Researcher: The target is an AMP-binding protein from Pseudomonas, possibly just one domain of it.

Target sequence: GAQLTYRELNRRANRLAHVLIAHGVGPEVLVGIAVERSFEMLVGLLAILKAGGAYVPLDPAYPQDRLHYMIEDSGLTLLLTQAHLPCPEGVRS

Starting minibinder: DKAASLSFKLKAIKAAKTKAGKKKLIKEFYKQQEKTAKDLLKDVAKNLKDEEDFKKLAKDIYRLKYRNLRRMARRFGVSM

Structure prediction before any mutation:
């Protein structure tokens, strides 16, 4: 599998963190992350922490309607998916 | 599940009537965050180049978690 350096991971996480902050991520903000276990998950995790938010790992295999229900039920404000993480800058789902 | 548990803990922090109660709940909130981060890191750490990079990442996660704990404490008017 692909191997990622800490430097590259950190660079990607910093870029994503700036986007998350612009979308209001900070203390008291829960951000869901529904991606496969991978270095993209590490990027997302580190980015949420850098932005000051709290991450909530979700199983990406869950049906879309279950993910949406969990968002409404759990008080999540943002969801990161695999589509957000392959790009240099992630966006709010 | 974990998402509902974290949301409930956050609501409990906001509702707590004393600074000591808020402090305790904030510690519990970040303890659960740390446990989750360790589990995830363990699962995906083999994707990193070497153990040195793993240690750098683990140190950053710990540092950022603690920074975030202090930021939440400040927001609720408590010292940590």
């Amino acid at each position: 599998g692909a191997q990622l350096t800490y430097r590259e991971l950190n660079r990607r996480a910093n870029r994503l963190a700036h986007v998350l902050i612009a979308h209001g991520v900070g203390p008291e903000v829960l951000v869901g992350i529904a991606v496969e276990r991978s270095f993209e998950m590490l990027v997302g995790l580190l980015a949420i922490l850098k932005a000051g938010g709290a991450y909530v790992p979700l199983d990406p295999a869950y049906p879309q309607d279950r993910l949406h229900y969990m968002i409404e039920d759990s008080g999540l404000t943002l969801l990161l998916t695999q589509a957000h993480l392959p790009c240099p800058e992630g966006v709010r789902s | 599940d974990k998402a509902a548990s974290l949301s409930f803990k956050l609501k409990a922090i906001k509702a707590a009537k004393t600074k000591a109660g808020k402090k305790k709940l904030i510690k519990e909130f970040y303890k659960q965050q740390e446990k989750t981060a360790k589990d995830l890191l363990k699962d995906v750490a083999k994707n990193l180049k070497d153990e040195e990079d793993f240690k750098k990442l683990a140190k950053d996660i710990y540092r950022l978690k603690y920074r975030n704990l202090r930021r939440m404490a400040r927001r609720f008017g408590v010292s940590m």

All structures and binding outcomes here are predicted rather than measured.

The first candidate is A37L+L57M. Binder Ala37 hydrogen-bonds through its backbone to target Tyr55, while binder Leu57 rests on target Tyr6, Leu9, Leu42 and Leu46. What happens?

Modeller: The pair is predicted to be tolerated, and the starting design remains the parent. Leu37 trades the hydrogen bond for packing against Tyr55, and the similarly greasy Met57 keeps every partner except Leu46.

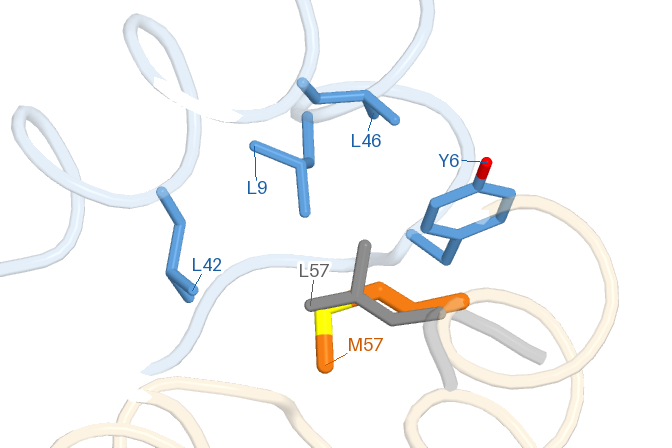
L57M beside target Tyr6, Leu9, Leu42 and Leu46, with the old side chain gray, the new one orange and the target blue. The close-ups each come from a single predicted structure, whose polar contacts are dashed; the discussion ignores those that don't recur across predictions.

Researcher: What about L6Y+F29W+L40V+L41P? Binder Phe29 touches target Ala54, binder Leu40 meets target Met41, and the other two leucines only graze the target.

Modeller: It comes out far behind in the prediction, and the binder shifts position. Trp29 adds contacts with target Leu30 and Tyr55, but Tyr6 and Val40 find no steady partner. Proline cannot donate a backbone hydrogen bond, so Pro41 may distort the binder's second helix.

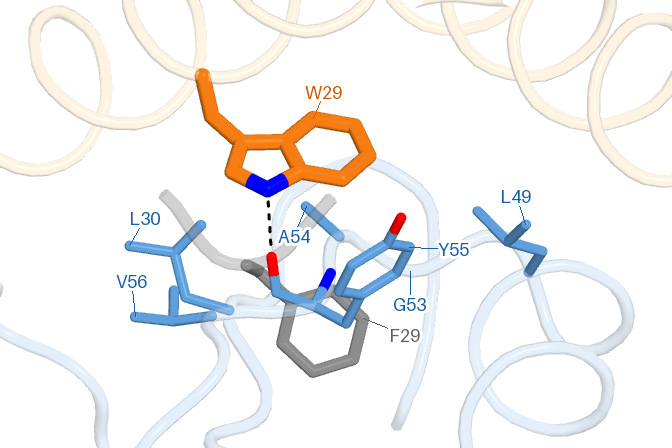
F29W near target Leu30, Ala54 and Tyr55, with the old binder laid onto the new pose.

Researcher: And A3I+R75K? Binder Ala3, in the first helix, hardly reaches the target; binder Arg75 touches target Pro27 and forms a salt bridge with Glu28.

Modeller: The prediction is level with the parent. Ile3 reaches target Val56, Leu58, Met70 and Ser74, and Lys75 preserves the salt bridge, but the extra packing brings no evident benefit.

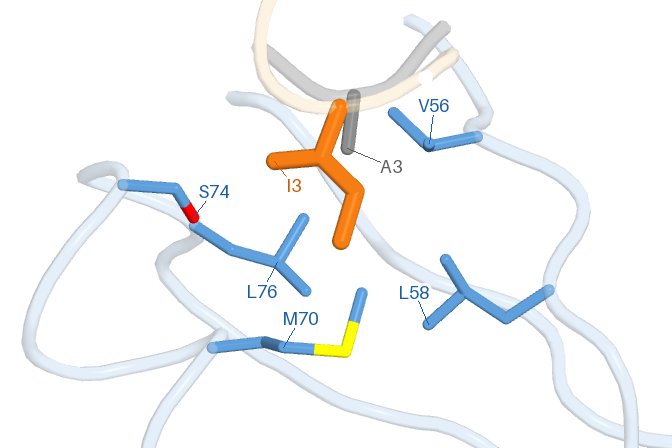
A3I among target Val56, Leu58, Met70 and Ser74.

Researcher: Next is V44N+N47Y, late in the second helix. Binder Val44 touches target Ser38 and Leu42, and binder Asn47 pairs backbones with target Leu4.

Modeller: This is predicted to strengthen binding and becomes the parent. Asn44 hydrogen-bonds to the backbone of target Ser38 and touches Arg37, Met41 and Leu42. Tyr47 keeps the pairing, lies against target Arg37, Ser38 and Phe39, and bonds to Arg37's backbone. Both probably suit a patch offering exposed backbone alongside packing surface.

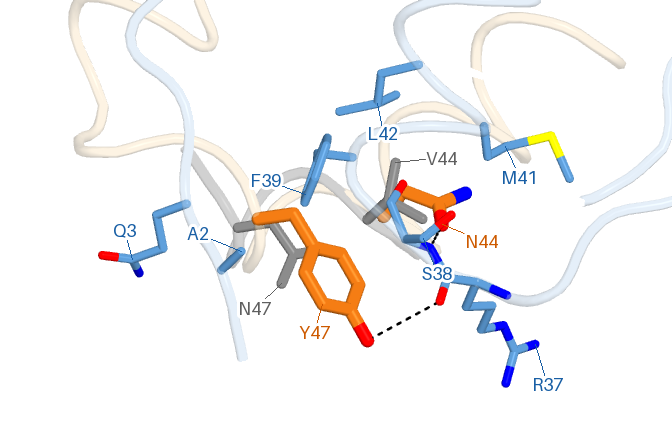
V44N+N47Y against target Arg37, Ser38, Phe39, Met41 and Leu42.

Researcher: Then A3L+T36L+L40A+D60E? On the binder, Ala3 makes only glancing contacts, Thr36 meets target Tyr55 and Pro57, Leu40 meets those plus Met41 and Leu45, and Asp60 hydrogen-bonds to target Tyr6.

Modeller: The set is predicted to be advantageous, and all four mutations pass into the new parent. Leu3 contacts target Val56, Met70, Ser74 and Leu76, Leu36 keeps the threonine's partners, and Ala40 touches only Tyr55. The longer Glu60 reaches target Lys50 for a salt bridge. That may help, though no mutation can be credited alone.

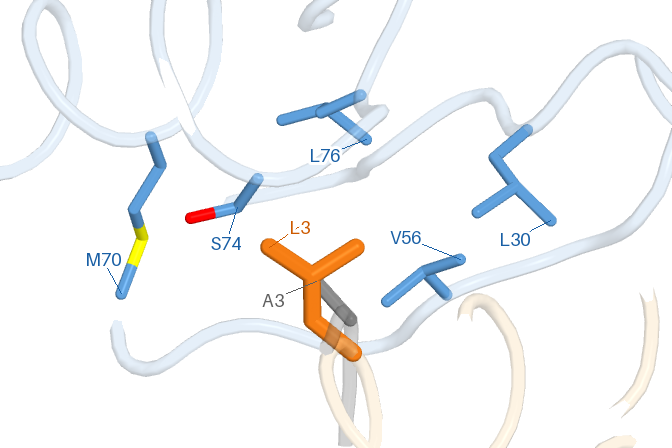
A3L beside target Val56, Met70, Ser74 and Leu76.

Researcher: How does A40W+L64S fare? Binder Ala40 touches target Tyr55, and binder Leu64, in the third helix, lies on target Leu49 and Lys50.

Modeller: It is predicted to be severely damaging. Trp40 reaches target Ile33, Met41, Leu45 and Pro57, while Ser64 keeps only Leu49, and two hydrogen bonds from the third helix disappear. The bulky ring may unsettle the fit, or serine may leave hydrophobic surface poorly covered.

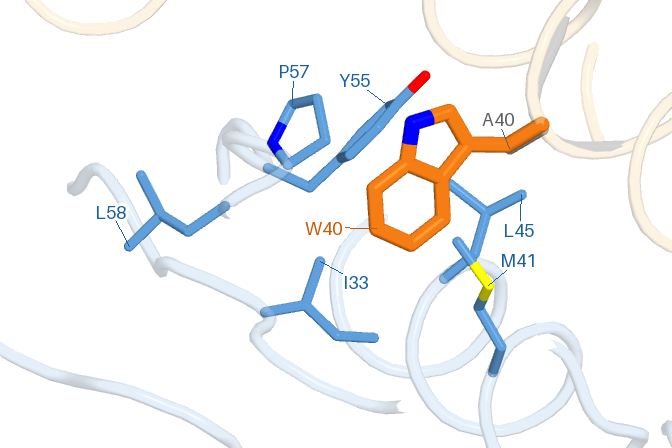
A40W among target Ile33, Met41, Leu45 and Pro57.

Researcher: What of K49A+L57A? Binder Lys49, in a loop, pairs backbones with target Leu4, and binder Leu57 covers target Tyr6 and three leucines.

Modeller: Predicted binding is about unchanged, so the parent stays. Ala49 keeps the pairing, which needs no particular side chain. Ala57 retains only Tyr6, suggesting that its leucine contacts are dispensable.

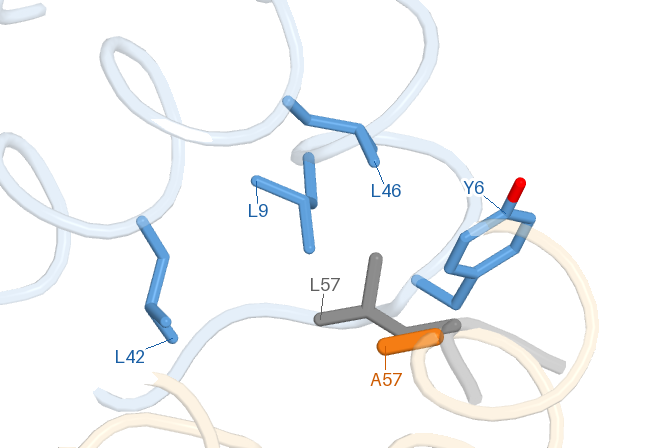
L57A facing target Tyr6, Leu9, Leu42 and Leu46.

Researcher: Consider K14L+A37E+Y47G+L57F. Binder Lys14 grazes target Glu28, Ala37 touches target Leu45, Tyr47 covers the target's Arg37 loop, and Leu57 sits on its hydrophobic patch.

Modeller: These are predicted to weaken binding greatly. Leu14 still only grazes Glu28, and Phe57 adds target Leu45. Gly47 keeps just the backbone pairing, and binder Asp43 loses its salt bridge to Arg37. Glu37 puts charge beside target Leu45 and Leu49. That mismatch, glycine's flexibility or phenylalanine's bulk could each contribute.

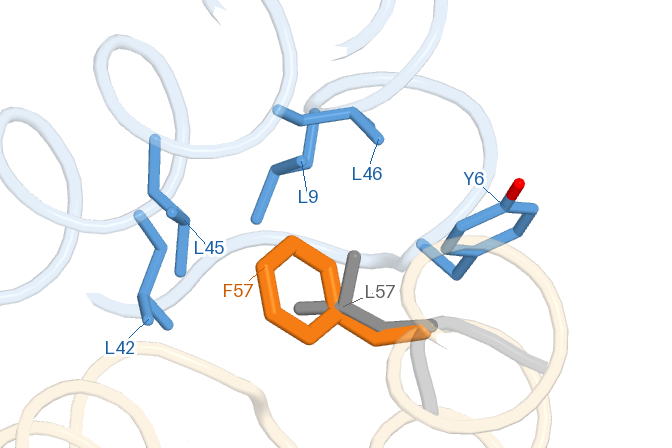
L57F against target Tyr6, Leu9, Leu42, Leu45 and Leu46.

Researcher: And L36V+E60A+N68F+R75K? Binder Leu36 touches target Tyr55 and Pro57, Glu60 and Arg75 pair with target Lys50 and Glu28, and Asn68 hydrogen-bonds to the backbone of target Leu49.

Modeller: This one comes out behind in the prediction. Val36 and Lys75 keep their partners, but Ala60 loses its salt bridge. Phe68 moves onto target Gly53 and Ala54, and neither it nor binder Arg67 now bonds to Leu49. Those polar losses are plausible causes.

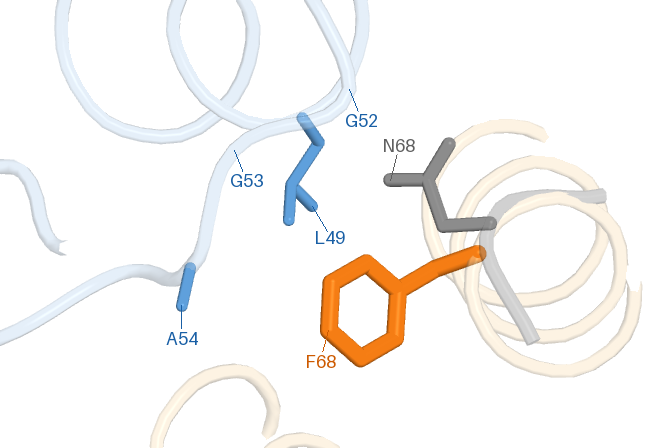
N68F near target Leu49, Gly52, Gly53 and Ala54.

Researcher: Now L3Y+S7I+Y47L+E60S. Binder Leu3 sits by target Val56 and Met70, Ser7 bonds to the backbone of target Ser74, Tyr47 covers the target's Arg37 loop, and Glu60 pairs with target Lys50.

Modeller: It is predicted to be damaging. Tyr3 touches only target Leu58, Ile7 swaps its hydrogen bond for packing, and Leu47 retains just Ser38 and the backbone pairing. Ser60 bonds to target Tyr6 but misses Lys50. Again, lost polar contacts may matter.

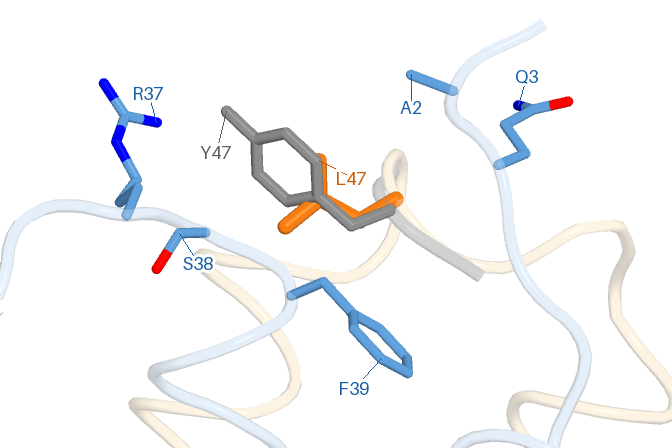
Y47L beside target Arg37, Ser38 and Phe39.

Researcher: What about L3A+K46H+Y47S+L57V? Binder Leu3 and Leu57 occupy their hydrophobic patches, Lys46's backbone bonds to target Gln3, and Tyr47 lies along target Arg37 to Phe39.

Modeller: The combination is predicted to be tolerated, without displacing the parent. Ala3 and Val57 shed contacts, while His46 adds target Arg37. Ser47 hydrogen-bonds to the backbone of Phe39, so bonding to this stretch, which glycine and leucine cannot do through their side chains, may matter more than size.

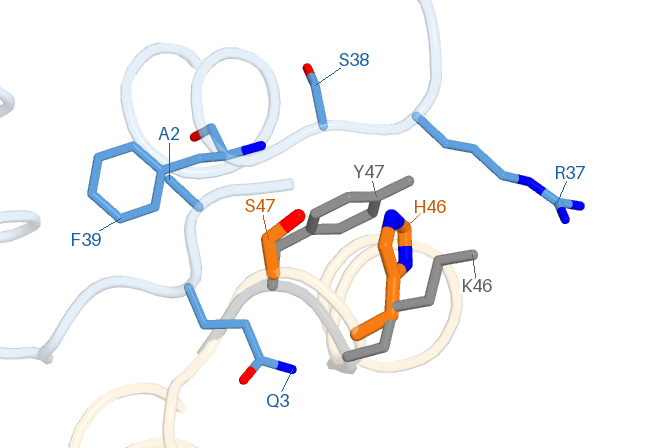
K46H+Y47S near target Gln3, Arg37, Ser38 and Phe39.

Researcher: Next, L3S+L10V+K56W+F76Y. Binder Leu3 lies by target Val56 and Met70, Leu10 and Phe76 touch target Glu28, and Lys56 touches target Tyr6.

Modeller: It finishes even with the parent in the prediction. Ser3 bonds to target Ser74, Val10 stays on Glu28, Tyr76 bonds to it, and Trp56 adds target Asn10 and Leu46. These gains may offset the loss of both backbone pairings with target Leu4 and of binder Tyr47's bond to Arg37.

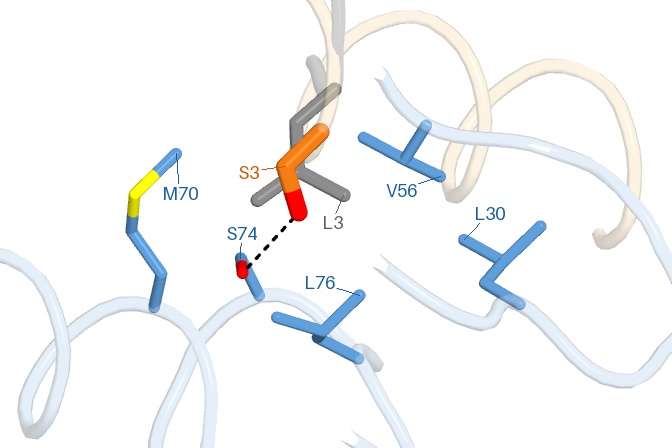
L3S near target Val56, Met70 and Ser74.

Researcher: And R71D+F76I, toward the binder's end? Arg71 rests on target Pro27, and Phe76 on target Glu28.

Modeller: Little change is predicted. Asp71 has no steady contact and Ile76 merely brushes Glu28, so this edge probably contributes little.

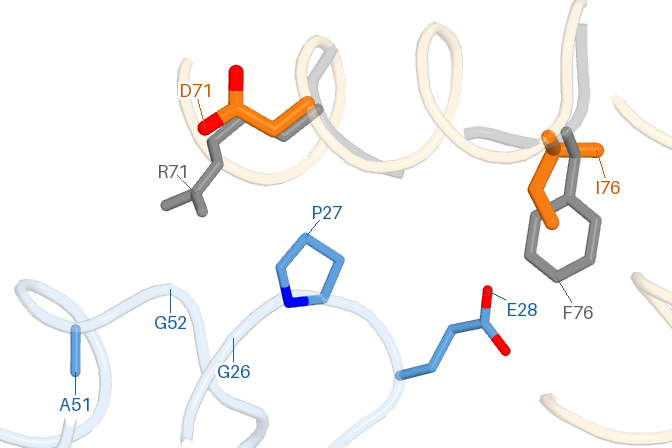
R71D+F76I near target Pro27 and Glu28.

Researcher: How about Q33N+L57A? Binder Gln33 touches target Ala54 and bonds to Tyr55's backbone; binder Leu57 covers target Tyr6 and the nearby leucines.

Modeller: Both together are predicted to be tolerated. The shorter Asn33 loses the bond and Ala57 again keeps only Tyr6, so neither original side chain seems essential.

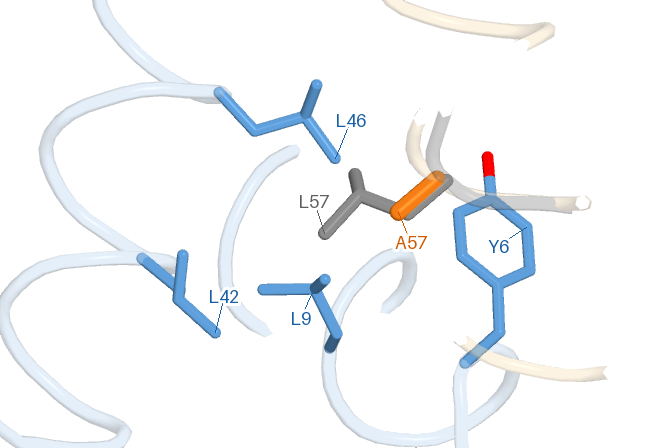
L57A opposite target Tyr6, Leu9, Leu42 and Leu46.

Researcher: Then D43I+K46R+D53N+R75E? Binder Asp43 and Arg75 form salt bridges with target Arg37 and Glu28, while Lys46 bonds to target Gln3 and Asp53 to Tyr6's backbone.

Modeller: The prediction is about the same as the parent's. Asn53 preserves its contacts, but both salt bridges vanish, and Arg46 and Glu75 sit near like charges. The contacts don't explain why this costs so little.

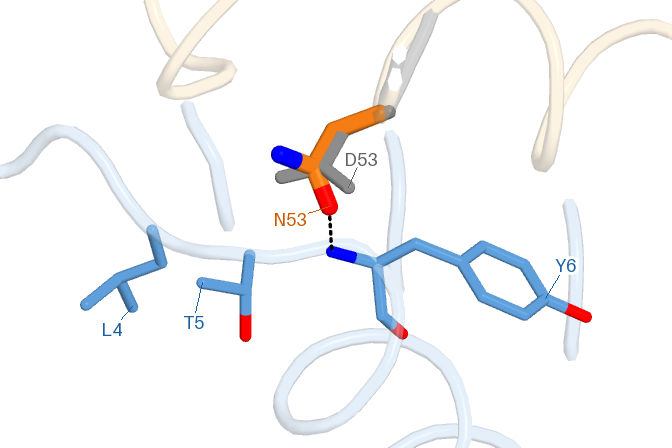
D53N beside target Thr5 and Tyr6.

Researcher: What happens with L3H+L57M? Binder Leu3 touches target Val56, Met70, Ser74 and Leu76, and binder Leu57 touches target Tyr6, Leu9, Leu42 and Leu46.

Modeller: The effect is predicted to be neutral. His3 keeps those partners and bonds to Ser74 and Leu76's backbone, while Met57 exchanges Leu46 for Leu45. Both sites appear accommodating.

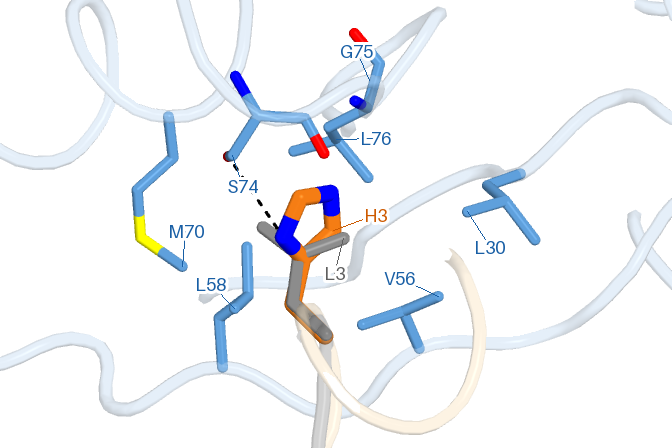
L3H among target Val56, Met70, Ser74 and Leu76.

Researcher: Which design is best overall?

Modeller: The fifth candidate, carrying A3L+T36L+L40A+V44N+N47Y+D60E. It comes out far ahead of the start in the prediction, with a confidently modelled interface.

Final sequence: DKLASLSFKLKAIKAAKTKAGKKKLIKEFYKQQEKLAKDALKDNAKYLKDEEDFKKLAKEIYRLKYRNLRRMARRFGVSM

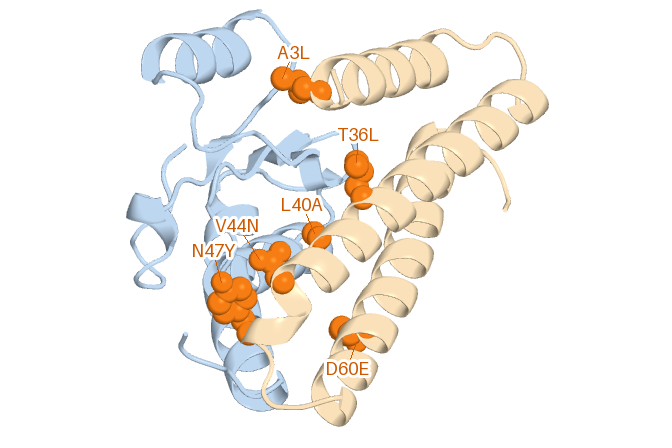
The final complex, with the target pale blue, the binder pale orange and side chains that differ from the start as orange spheres.

Researcher: What does this target want from a binder?

Modeller: The predictions favor polar anchors around a hydrophobic face. On the binder, that means Asn44 and a hydrogen-bonding residue at 47, tyrosine or serine, against the backbone of target Arg37 to Phe39. It also means Glu60 reaching target Lys50, and Arg67 and Asn68 bonding to the backbone of target Leu49. Binder Leu36, a small residue at 40 and Leu64 supply packing around target Tyr55, Pro57 and Leu49. Binder positions 3 and 57 accept several side chains, while 71, 75 and 76 appear to matter little.

The mutations came in groups, so the cautions are inferences. The predictions argue against proline within the second helix, charge at 37, tryptophan at 40 together with serine at 64, and stripping hydrogen-bonding side chains from 47, 60 or 68. Added contacts alone do not ensure stronger predicted binding.